# Design review: a nanobody against an SMI1/KNR4 family protein

## The starting design

The target was an SMI1/KNR4 family protein from Pseudomonadota, and the sequence used may be a single domain of it. The binder was a nanobody (VHH). All structures and outcomes here were computed, and none has been tested by experiment.

Target: MHATDDECLAWWLACARAYAGLWEGHASQAGLAPSSRAELDALEQRLGCPLPPLLRAYHARIGALNLCENLCSVTQADLASIEPLRAAYPGIADILEDAQDADEQWQLVDQLVAFGDYLGNGNVWCFHRETGEVWYFDHDSAPMLTRMFSDVGGYLDALMYKCLLEVHEQEDDEDTLRRHLGDAIVDKWMY

Starting nanobody: QVQLVESGGGLVQPGGSLRLSCAASGFDLDFFIFNWYRQVPGQGLEWVTSILVINATAYADSVKGRFTVSRDNPKSTVSLQMNSLKPEDTGVYYCMARHLFLRGDTHWGQGTQVTVSS

Structure prediction before any mutation:
């Protein structure tokens, strides 16, 4: 017996609501608003690829969640902000201009779709259009691209864990995170 | 060997209370979400509540305010206090531990029957 996507979405929704409740009354805090099937279909048509099933289900049932500047967002403020990484950060052209492995990095960049923001600093969470893996784009520090999760479900589980820590005024257990995820992932996520 | 063992089920009248327990052994609990699910007759499996190692909790709307999940880390147990029970709460209650980041690492108990009837 395995947890279904519906079961995961139920507890993600409960976590997201609890987190949003911390910011009730804050002028910039968006409420959770699910996207319609028509909106999600139009997005996939514009992207030229399907969303990963769990990301589509997340938006269909829960909706964009803007976390405060100290936490990652699940997605950008609206569906229009989900776009190919190349379009989301055109400055990649400058980063790769003289890189020895530029062709290889461009091949990966062209497979990535930005779907989430980190701290508003220009770094973004991406999904790979072919594999569904979740990658982190870091415009500031090498490596520019890091594979972080095997799917969006893993990303959402980790994000909701951090949301519940904030709700219950608990600190991240960084040593435990490093034990389970490894230093490379934790170093990128915390930056 | 990882094991989850539920106990505390039984027959109770509407409005009554029960306390379920889930004993966990054989694994590092730090990044496991502990969950209660229930199989209600004629319905699919339904998520009831979750608790993290730090006692952060989440509840299904149908049980919020009536059920309380808690965790005793020294005893490696998770408990579900069920108050104001209704006939629609009747079902087999399963404890489940799921790794927060490794979605395929999921462990289930064998379940305990809860029956709410006059």
């Amino acid at each position: 017996m395995h947890a279904t996507d519906d079961e995961c979405l139920a507890w993600w929704l409960a976590c997201a609501r609890a987190y949003a409740g911390l910011w009730e009354g804050h002028a910039s805090q968006a409420g959770l608003a699910p996207s319609s099937r028509a909106e999600l279909d139009a997005l996939e048509q514009r992207l030229g690829c399907p969303l990963p099933p769990l990301l589509r289900a997340y938006h269909a049932r829960i909706g964009a969640l803007n976390l405060c500047e100290n936490l990652c967002s699940v997605t950008q403020a609206d569906l229009a902000s989900i776009e190919p990484l190349r379009a989301a950060y055109p400055g990649i052209a400058d980063i790769l201009e003289d890189a020895q492995d530029a062709d290889e990095q461009w091949q990966l960049v062209d497979q990535l779709v930005a779907f989430g923001d980190y701290l508003g600093n220009g770094n973004v969470w991406c999904f790979h259009r072919e594999t569904g893996e979740v990658w982190y784009f870091d415009h500031d520090s090498a490596p520019m691209l890091t594979r972080m999760f095997s799917d969006v479900g893993g990303y959402l589980d980790a994000l909701m864990y951090k949301c519940l820590l904030e709700v219950h005024e608990q600190e991240d257990d960084e040593d435990t995170l490093r034990r389970h995820l490894g230093d490379a992932i934790v170093d990128k996520w915390m930056y | 060997q990882v094991q989850l063992v539920e106990s505390g089920g039984g027959l109770v009248q509407p409005g009554g209370s029960l306390r379920l327990s889930c004993a966990a052994s054989g694994f590092d609990l730090d990044f496991f979400i502990f969950n209660w699910y229930r199989q209600v007759p004629g319905q699919g499996l339904e998520w009831v509540t979750s608790i993290l190692v730090i006692n952060a909790t989440a509840y299904a709307d149908s049980v919020k305010g009536r059920f309380t999940v808690s965790r005793d880390n020294p005893k490696s147990t998770v408990s579900l206090q069920m108050n104001s029970l209704k006939p629609e709460d009747t079902g087999v209650y399963y404890c489940m531990a799921r790794h927060l980041f490794l979605r395929g690492d999921t462990h289930w108990g064998q379940g305990t029957q809860v029956t709410v009837s006059s």

Residues are numbered sequentially along each chain, with no antibody numbering scheme.

The nanobody began on a mostly helical face of the target. In CDR1, F31 lay against target Y161, T176, L177 and H180, I33 touched target W11, and D28 and D30 paired with target R179. In CDR2, L52 and A56 met target L164, while I54 reached target L165 and Q170. Framework residues Y37 and W47 rested on target E7 and A10, respectively.

In CDR3, L100 sat against target W11, D157 and Y161, and F101 against target A158, L177 and L181. The binder's H99 hydrogen-bonded to target H180, and its R98 and R103 both formed salt bridges with target D157.

Each step made one mutation in the parent, meaning the best design up to that point.

## The CDR2 loop and the base of CDR3

Step 1 was A56F, in CDR2, and the variant had higher predicted affinity for the target than the parent. The alanine had touched only target L164. The phenylalanine kept that contact and reached across to A14 and C15 on the target's N-terminal helix, while the binder's Y37 picked up target T4. The ring probably covered a nonpolar patch between helices that a methyl group could not span. A56F was carried forward.

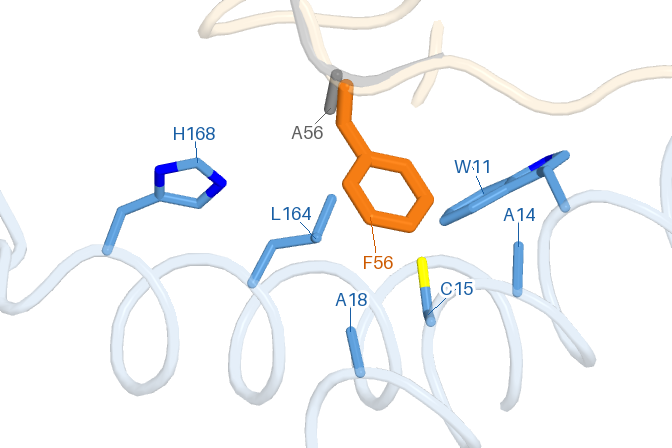
A56F near target W11, A14, C15, A18, L164 and H168, with the old binder laid onto the new pose, the old side chain in gray, the new one in orange and target residues in blue. Each close-up shows one of several predicted models, with close polar atoms joined by dashes; the text goes by what most predictions agree on, which may be fewer bonds.

Step 2 introduced I54F in the same loop, which strengthened predicted binding greatly. In the parent, the isoleucine lay against target L164 and H168. The phenylalanine held both and added target L165 and Q170, where the helix gives way to a loop. A broad, flat ring seems to have suited this surface of leucines and polar side chains better than a short, branched group. The design with F54 and F56 became the parent.

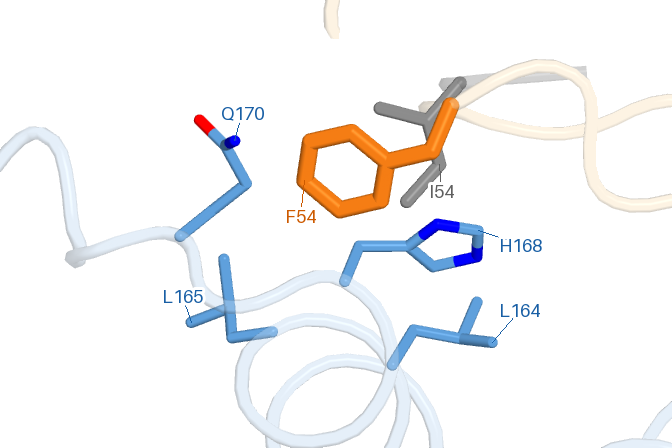
I54F beside target L164, L165, H168 and Q170.

Step 3 placed R98V at the base of CDR3, and the binder was predicted to underperform the parent by a wide margin. The arginine had formed salt bridges with target E7 and D157, whereas the valine made no lasting contact with the target. The binder's N35 traded its packing against target E7 for a hydrogen bond, and its Y37 lost target A3 and T4. The likely cost was the removal of a long, positively charged side chain that linked acidic residues on separate helices. R98 was retained.

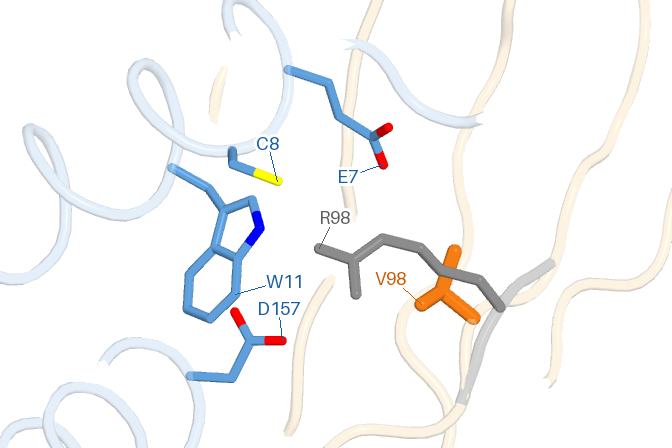
R98V with target E7, C8, W11 and D157.

## CDR2 against target W11 and the L164 helix

Step 4 tested L52W in CDR2, and this variant's modelled affinity was far below the parent's. The leucine by now rested on target W11. The tryptophan touched both W11 and L164 on the target, but the binder's A58 lost its own contact with W11. The bulky indole may have crowded its neighbors, and its extra contact brought no net benefit. The mutation was dropped.

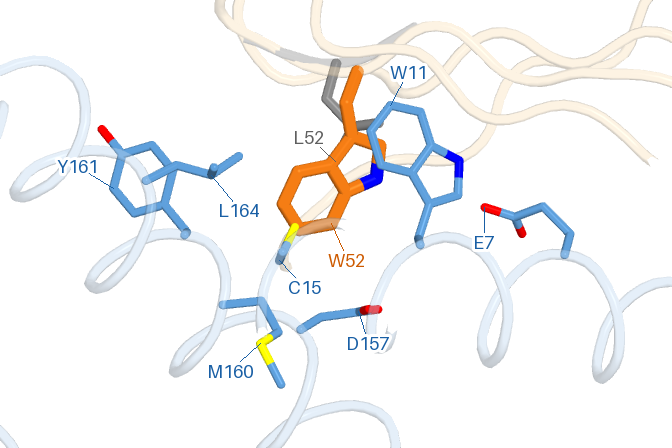
L52W among target E7, W11, C15, D157, M160, Y161 and L164.

Step 5 made F54M, which weakened predicted binding. The methionine reached the same target residues as the phenylalanine, L164, L165, H168 and Q170, so the contacts alone did not explain the loss. A flexible chain may have covered this surface less snugly than a rigid ring, which would fit the earlier preference for phenylalanine over isoleucine. F54 stayed.

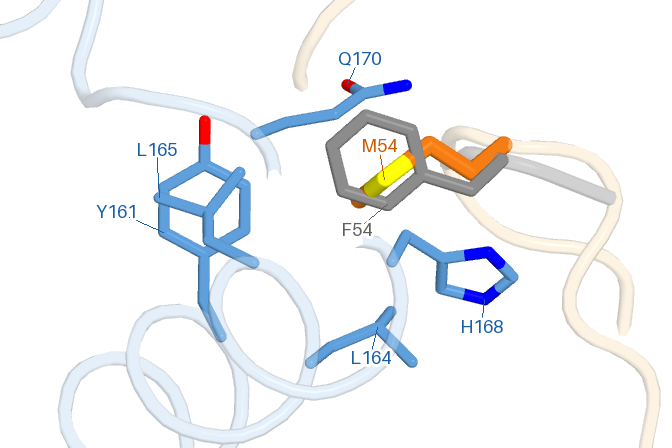
F54M with target Y161, L164, L165, H168 and Q170.

In step 6, with F56Y in place, the binder was expected to bind much more weakly than the parent. The phenylalanine had lain against target A14, C15 and L164. The tyrosine kept L164 but exchanged A14 and C15 for target A18 and H168, forming a hydrogen bond to the histidine. In CDR3, the binder's L100 also lost target D157. The hydroxyl may have drawn the ring away from its nonpolar seat, at a cost the hydrogen bond did not repay. The parent kept F56.

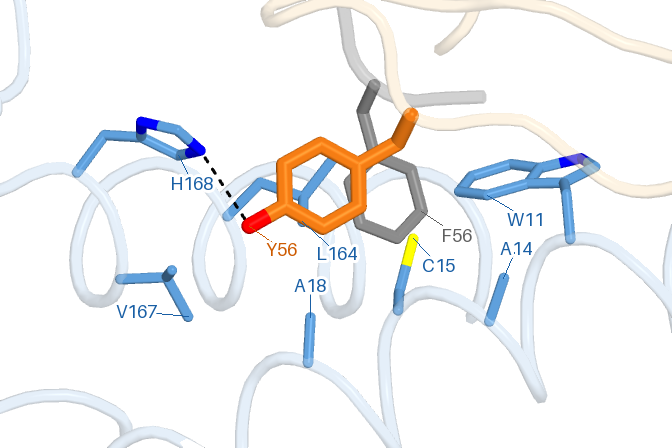
F56Y with target W11, A14, C15, A18, L164, V167 and H168.

Step 7 tried L52I, a variant whose predicted affinity was similar to the parent's. The isoleucine touched target W11 just as the leucine had. The two side chains match in size and differ in branching, so the exact shape at this size appeared to matter little. The parent was unchanged.

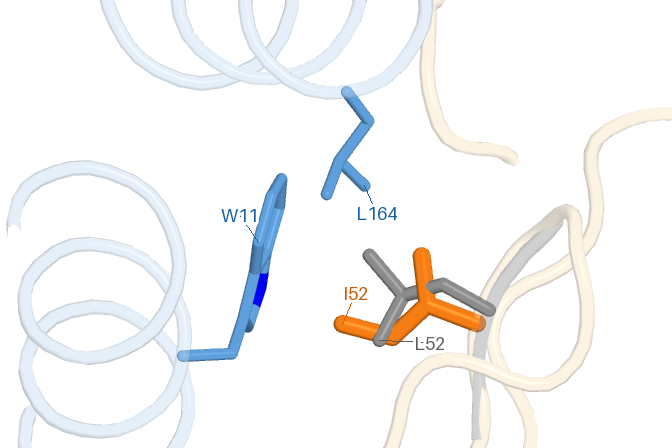
L52I beside target W11 and L164.

Step 8 removed the side chain altogether with L52G, and this strengthened predicted binding. The glycine only grazed target W11, where the leucine had made firm contact. Around it, the binder's S50 and F56 gained contact with W11 while its A58 and L100 lost theirs, and its R98 now also packed against target E7.

One reading fits the whole series, in which tryptophan was much worse than leucine, isoleucine was equivalent and glycine was better. Bulk at position 52 may have kept the neighboring binder residues from settling around target W11, though glycine's backbone freedom could also have helped. L52G was carried forward.

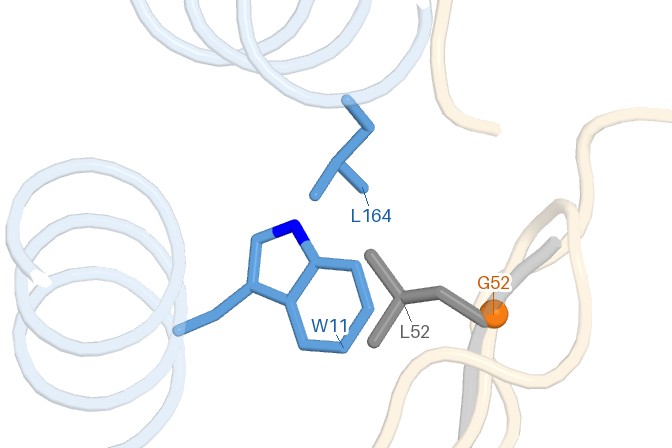
L52G beside target W11 and L164.

## CDR3 and CDR2 across the target's helices

Step 9 put F101Y into CDR3, and the binder was predicted to fall short of the parent. Both rings sat among target A158, Y161, L177 and L181. The contact changes were nearby, where the binder's F31 lost target Y161 and its H99 lost target H180. The hydroxyl gained no hydrogen bond to the target in this largely hydrophobic site, and accommodating it may have disturbed those neighbors. F101 was kept.

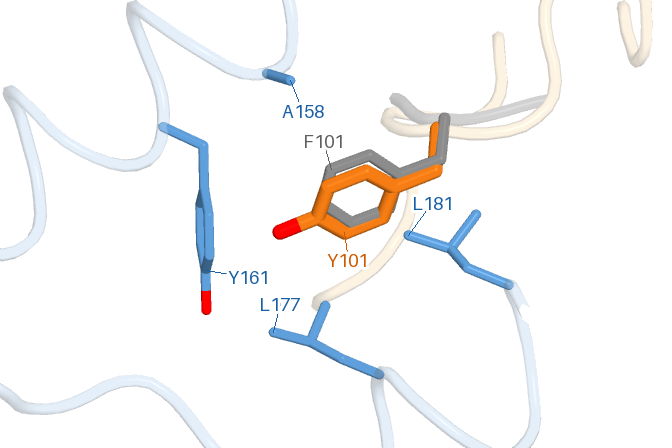
F101Y among target A158, Y161, L177 and L181.

Step 10 was F56R, in CDR2, and the variant's predicted affinity was far lower than the parent's. The phenylalanine had by then spread across target W11, A14, C15, A18, L164 and H168. With arginine, the complex could not be modelled reliably, so its contacts were unknown. A charged group was plausibly a poor match for a mostly nonpolar patch where even a hydroxyl had been unwelcome. The mutation was discarded.

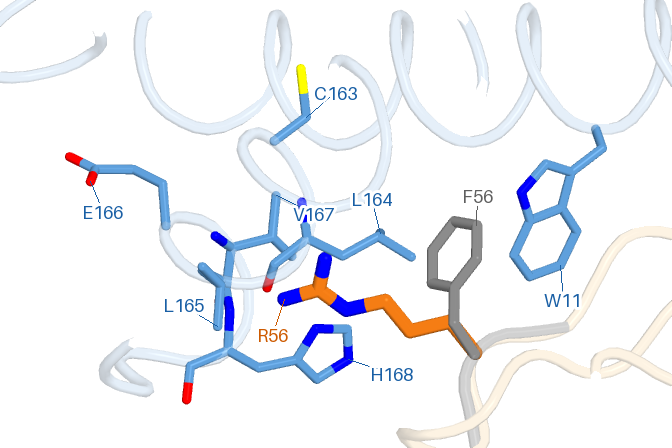
F56R with target W11 and C163 through H168, the variant laid onto the earlier design's pose.

Step 11 returned to CDR3 with R98F, which sharply weakened predicted binding. The arginine had packed against target E7 and formed salt bridges with both E7 and D157. The phenylalanine touched target A3 and W11 instead. The binder's M96 gained target E7, but its N35 stopped packing there and its Y37 again lost target A3 and T4. Valine and phenylalanine differ greatly in size yet both fared badly, which pointed to the missing charge as the common cause. R98 remained.

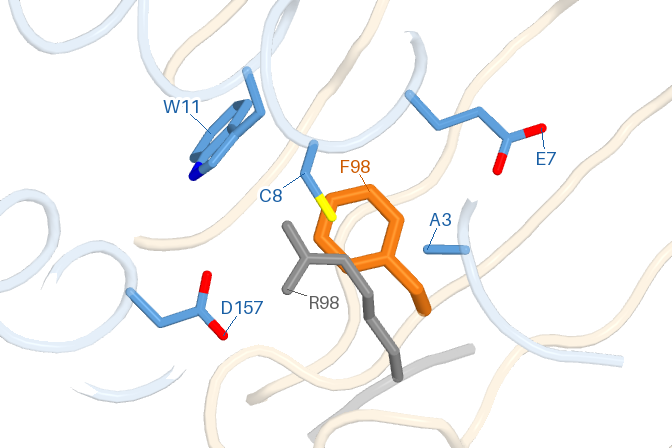
R98F with target A3, E7, C8, W11 and D157.

In step 12, with F54R in CDR2, the binder was predicted to trail the parent by a long way. The arginine kept the ring's contacts with target H168 and Q170 and formed a hydrogen bond to Q170, but it lost target L164 and L165. The binder also shifted on the target, and its Y37 came away from target T4. Covering the leucines was apparently worth more than a polar bond at their edge. The parent kept F54.

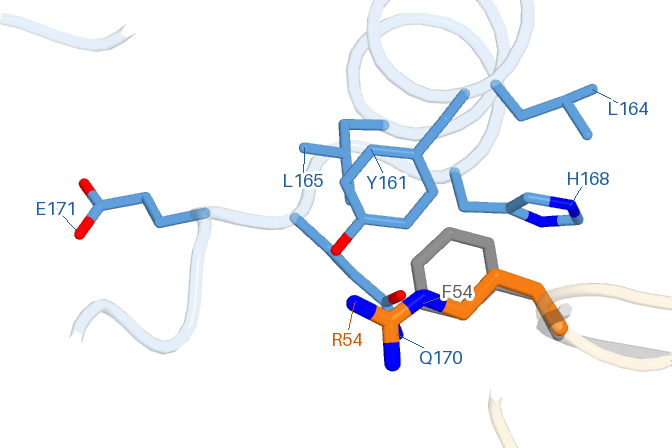
F54R with target Y161, L164, L165, H168, Q170 and E171.

## Around target W11

Step 13 introduced S50D at the start of CDR2, and the variant had far lower computed affinity than the parent. The serine had rested against target W11. The aspartate variant gave no trustworthy binding position, so any explanation is tentative. A carboxylate would probably be costly to bury against the indole, especially with the acidic target E7 nearby. S50 was retained.

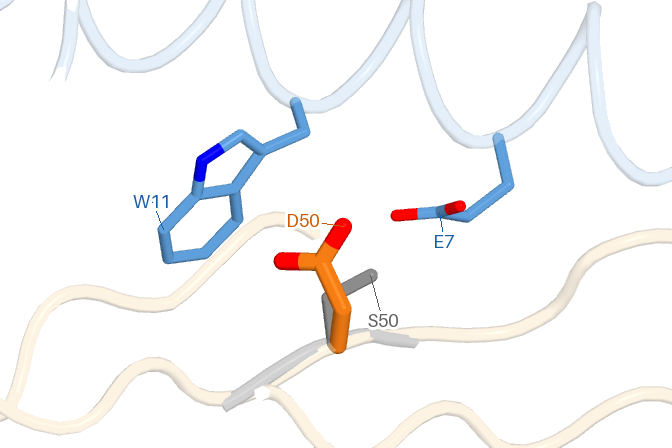
S50D near target E7 and W11, the variant laid onto the earlier design's pose.

Step 14 made I33F in CDR1, which weakened predicted binding. The phenylalanine touched target W11, as the isoleucine had, and gained no new partner. Meanwhile the binder's Y37 lost target T4, and its R98 no longer packed against target E7. The larger ring may have nudged the binder away from the target's N-terminal helix. I33 stayed.

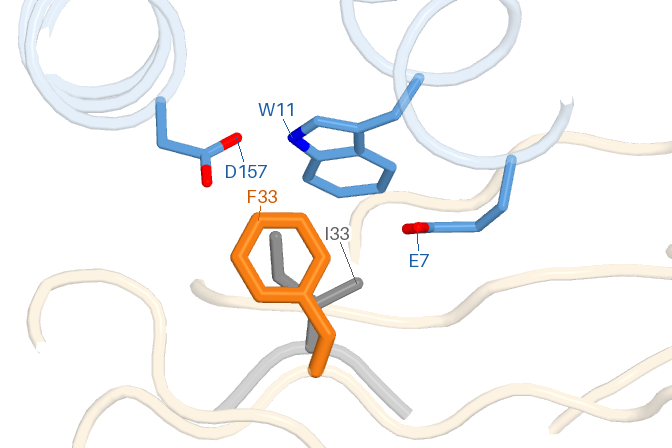
I33F with target E7, W11 and D157.

In step 15, with S50W in CDR2, the binder was predicted to underperform the parent severely. The serine's contact had been with target W11, and the tryptophan variant could not be placed on the target with confidence. The large side chain may simply have lacked room. Together with the aspartate result, this suggested a position suited to something small and uncharged. The mutation was not kept.

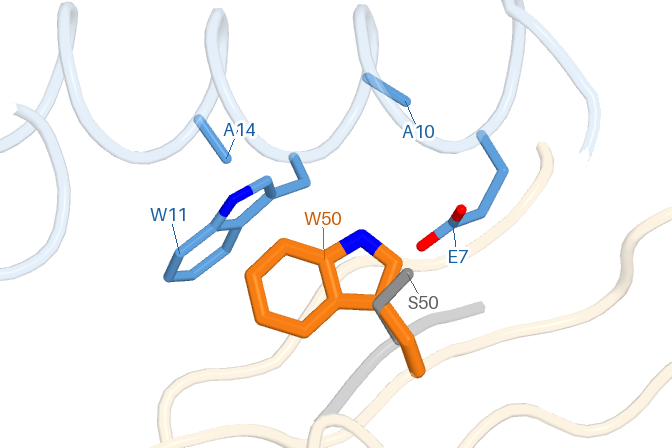
S50W near target E7, A10, W11 and A14, the variant laid onto the earlier design's pose.

## The final design

The best design overall came from step 8 and carried L52G, I54F and A56F, all in CDR2. It was predicted to bind far better than the starting nanobody, and its interface was modelled with confidence.

Final nanobody: QVQLVESGGGLVQPGGSLRLSCAASGFDLDFFIFNWYRQVPGQGLEWVTSIGVFNFTAYADSVKGRFTVSRDNPKSTVSLQMNSLKPEDTGVYYCMARHLFLRGDTHWGQGTQVTVSS

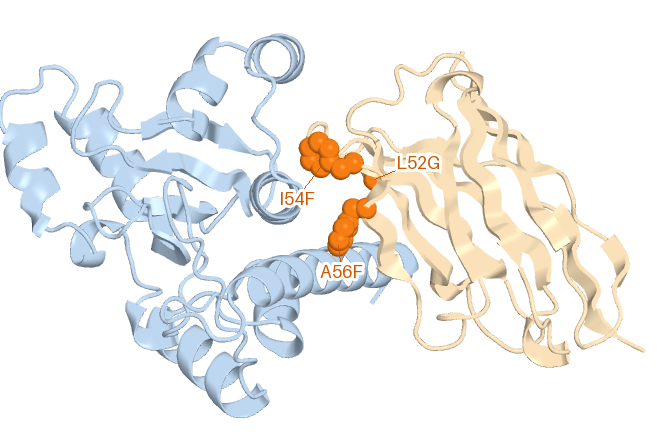
The whole final complex, with the target in pale blue, the binder in pale orange and the side chains that differ from the start as orange spheres.

## What this target wants from a binder

The predictions favored plain aromatic rings on the target's hydrophobic patches. The binder's F54 covered target L164, L165, H168 and Q170, its F56 spanned from target W11, A14, C15 and A18 to L164 and H168, and its F101 sat among target A158, Y161, L177 and L181. Phenylalanine beat every alternative tried at these positions. Tyrosine at 56 or 101 and arginine at 54 or 56 were disfavored, even where a hydrogen bond formed.

Between target E7 and D157, the predictions favored a long, positively charged side chain, and neither hydrophobic replacement could stand in for the binder's R98. The binder's R103, paired with target D151 and D157, and its F31, L100, Y37 and W47 also lay in the interface, but their importance went untested.

Around target W11, the predictions favored leaving room, with glycine at binder position 52, serine at 50 and isoleucine at 33. The changes to avoid there were an aromatic side chain at any of those positions and an acidic one at 50.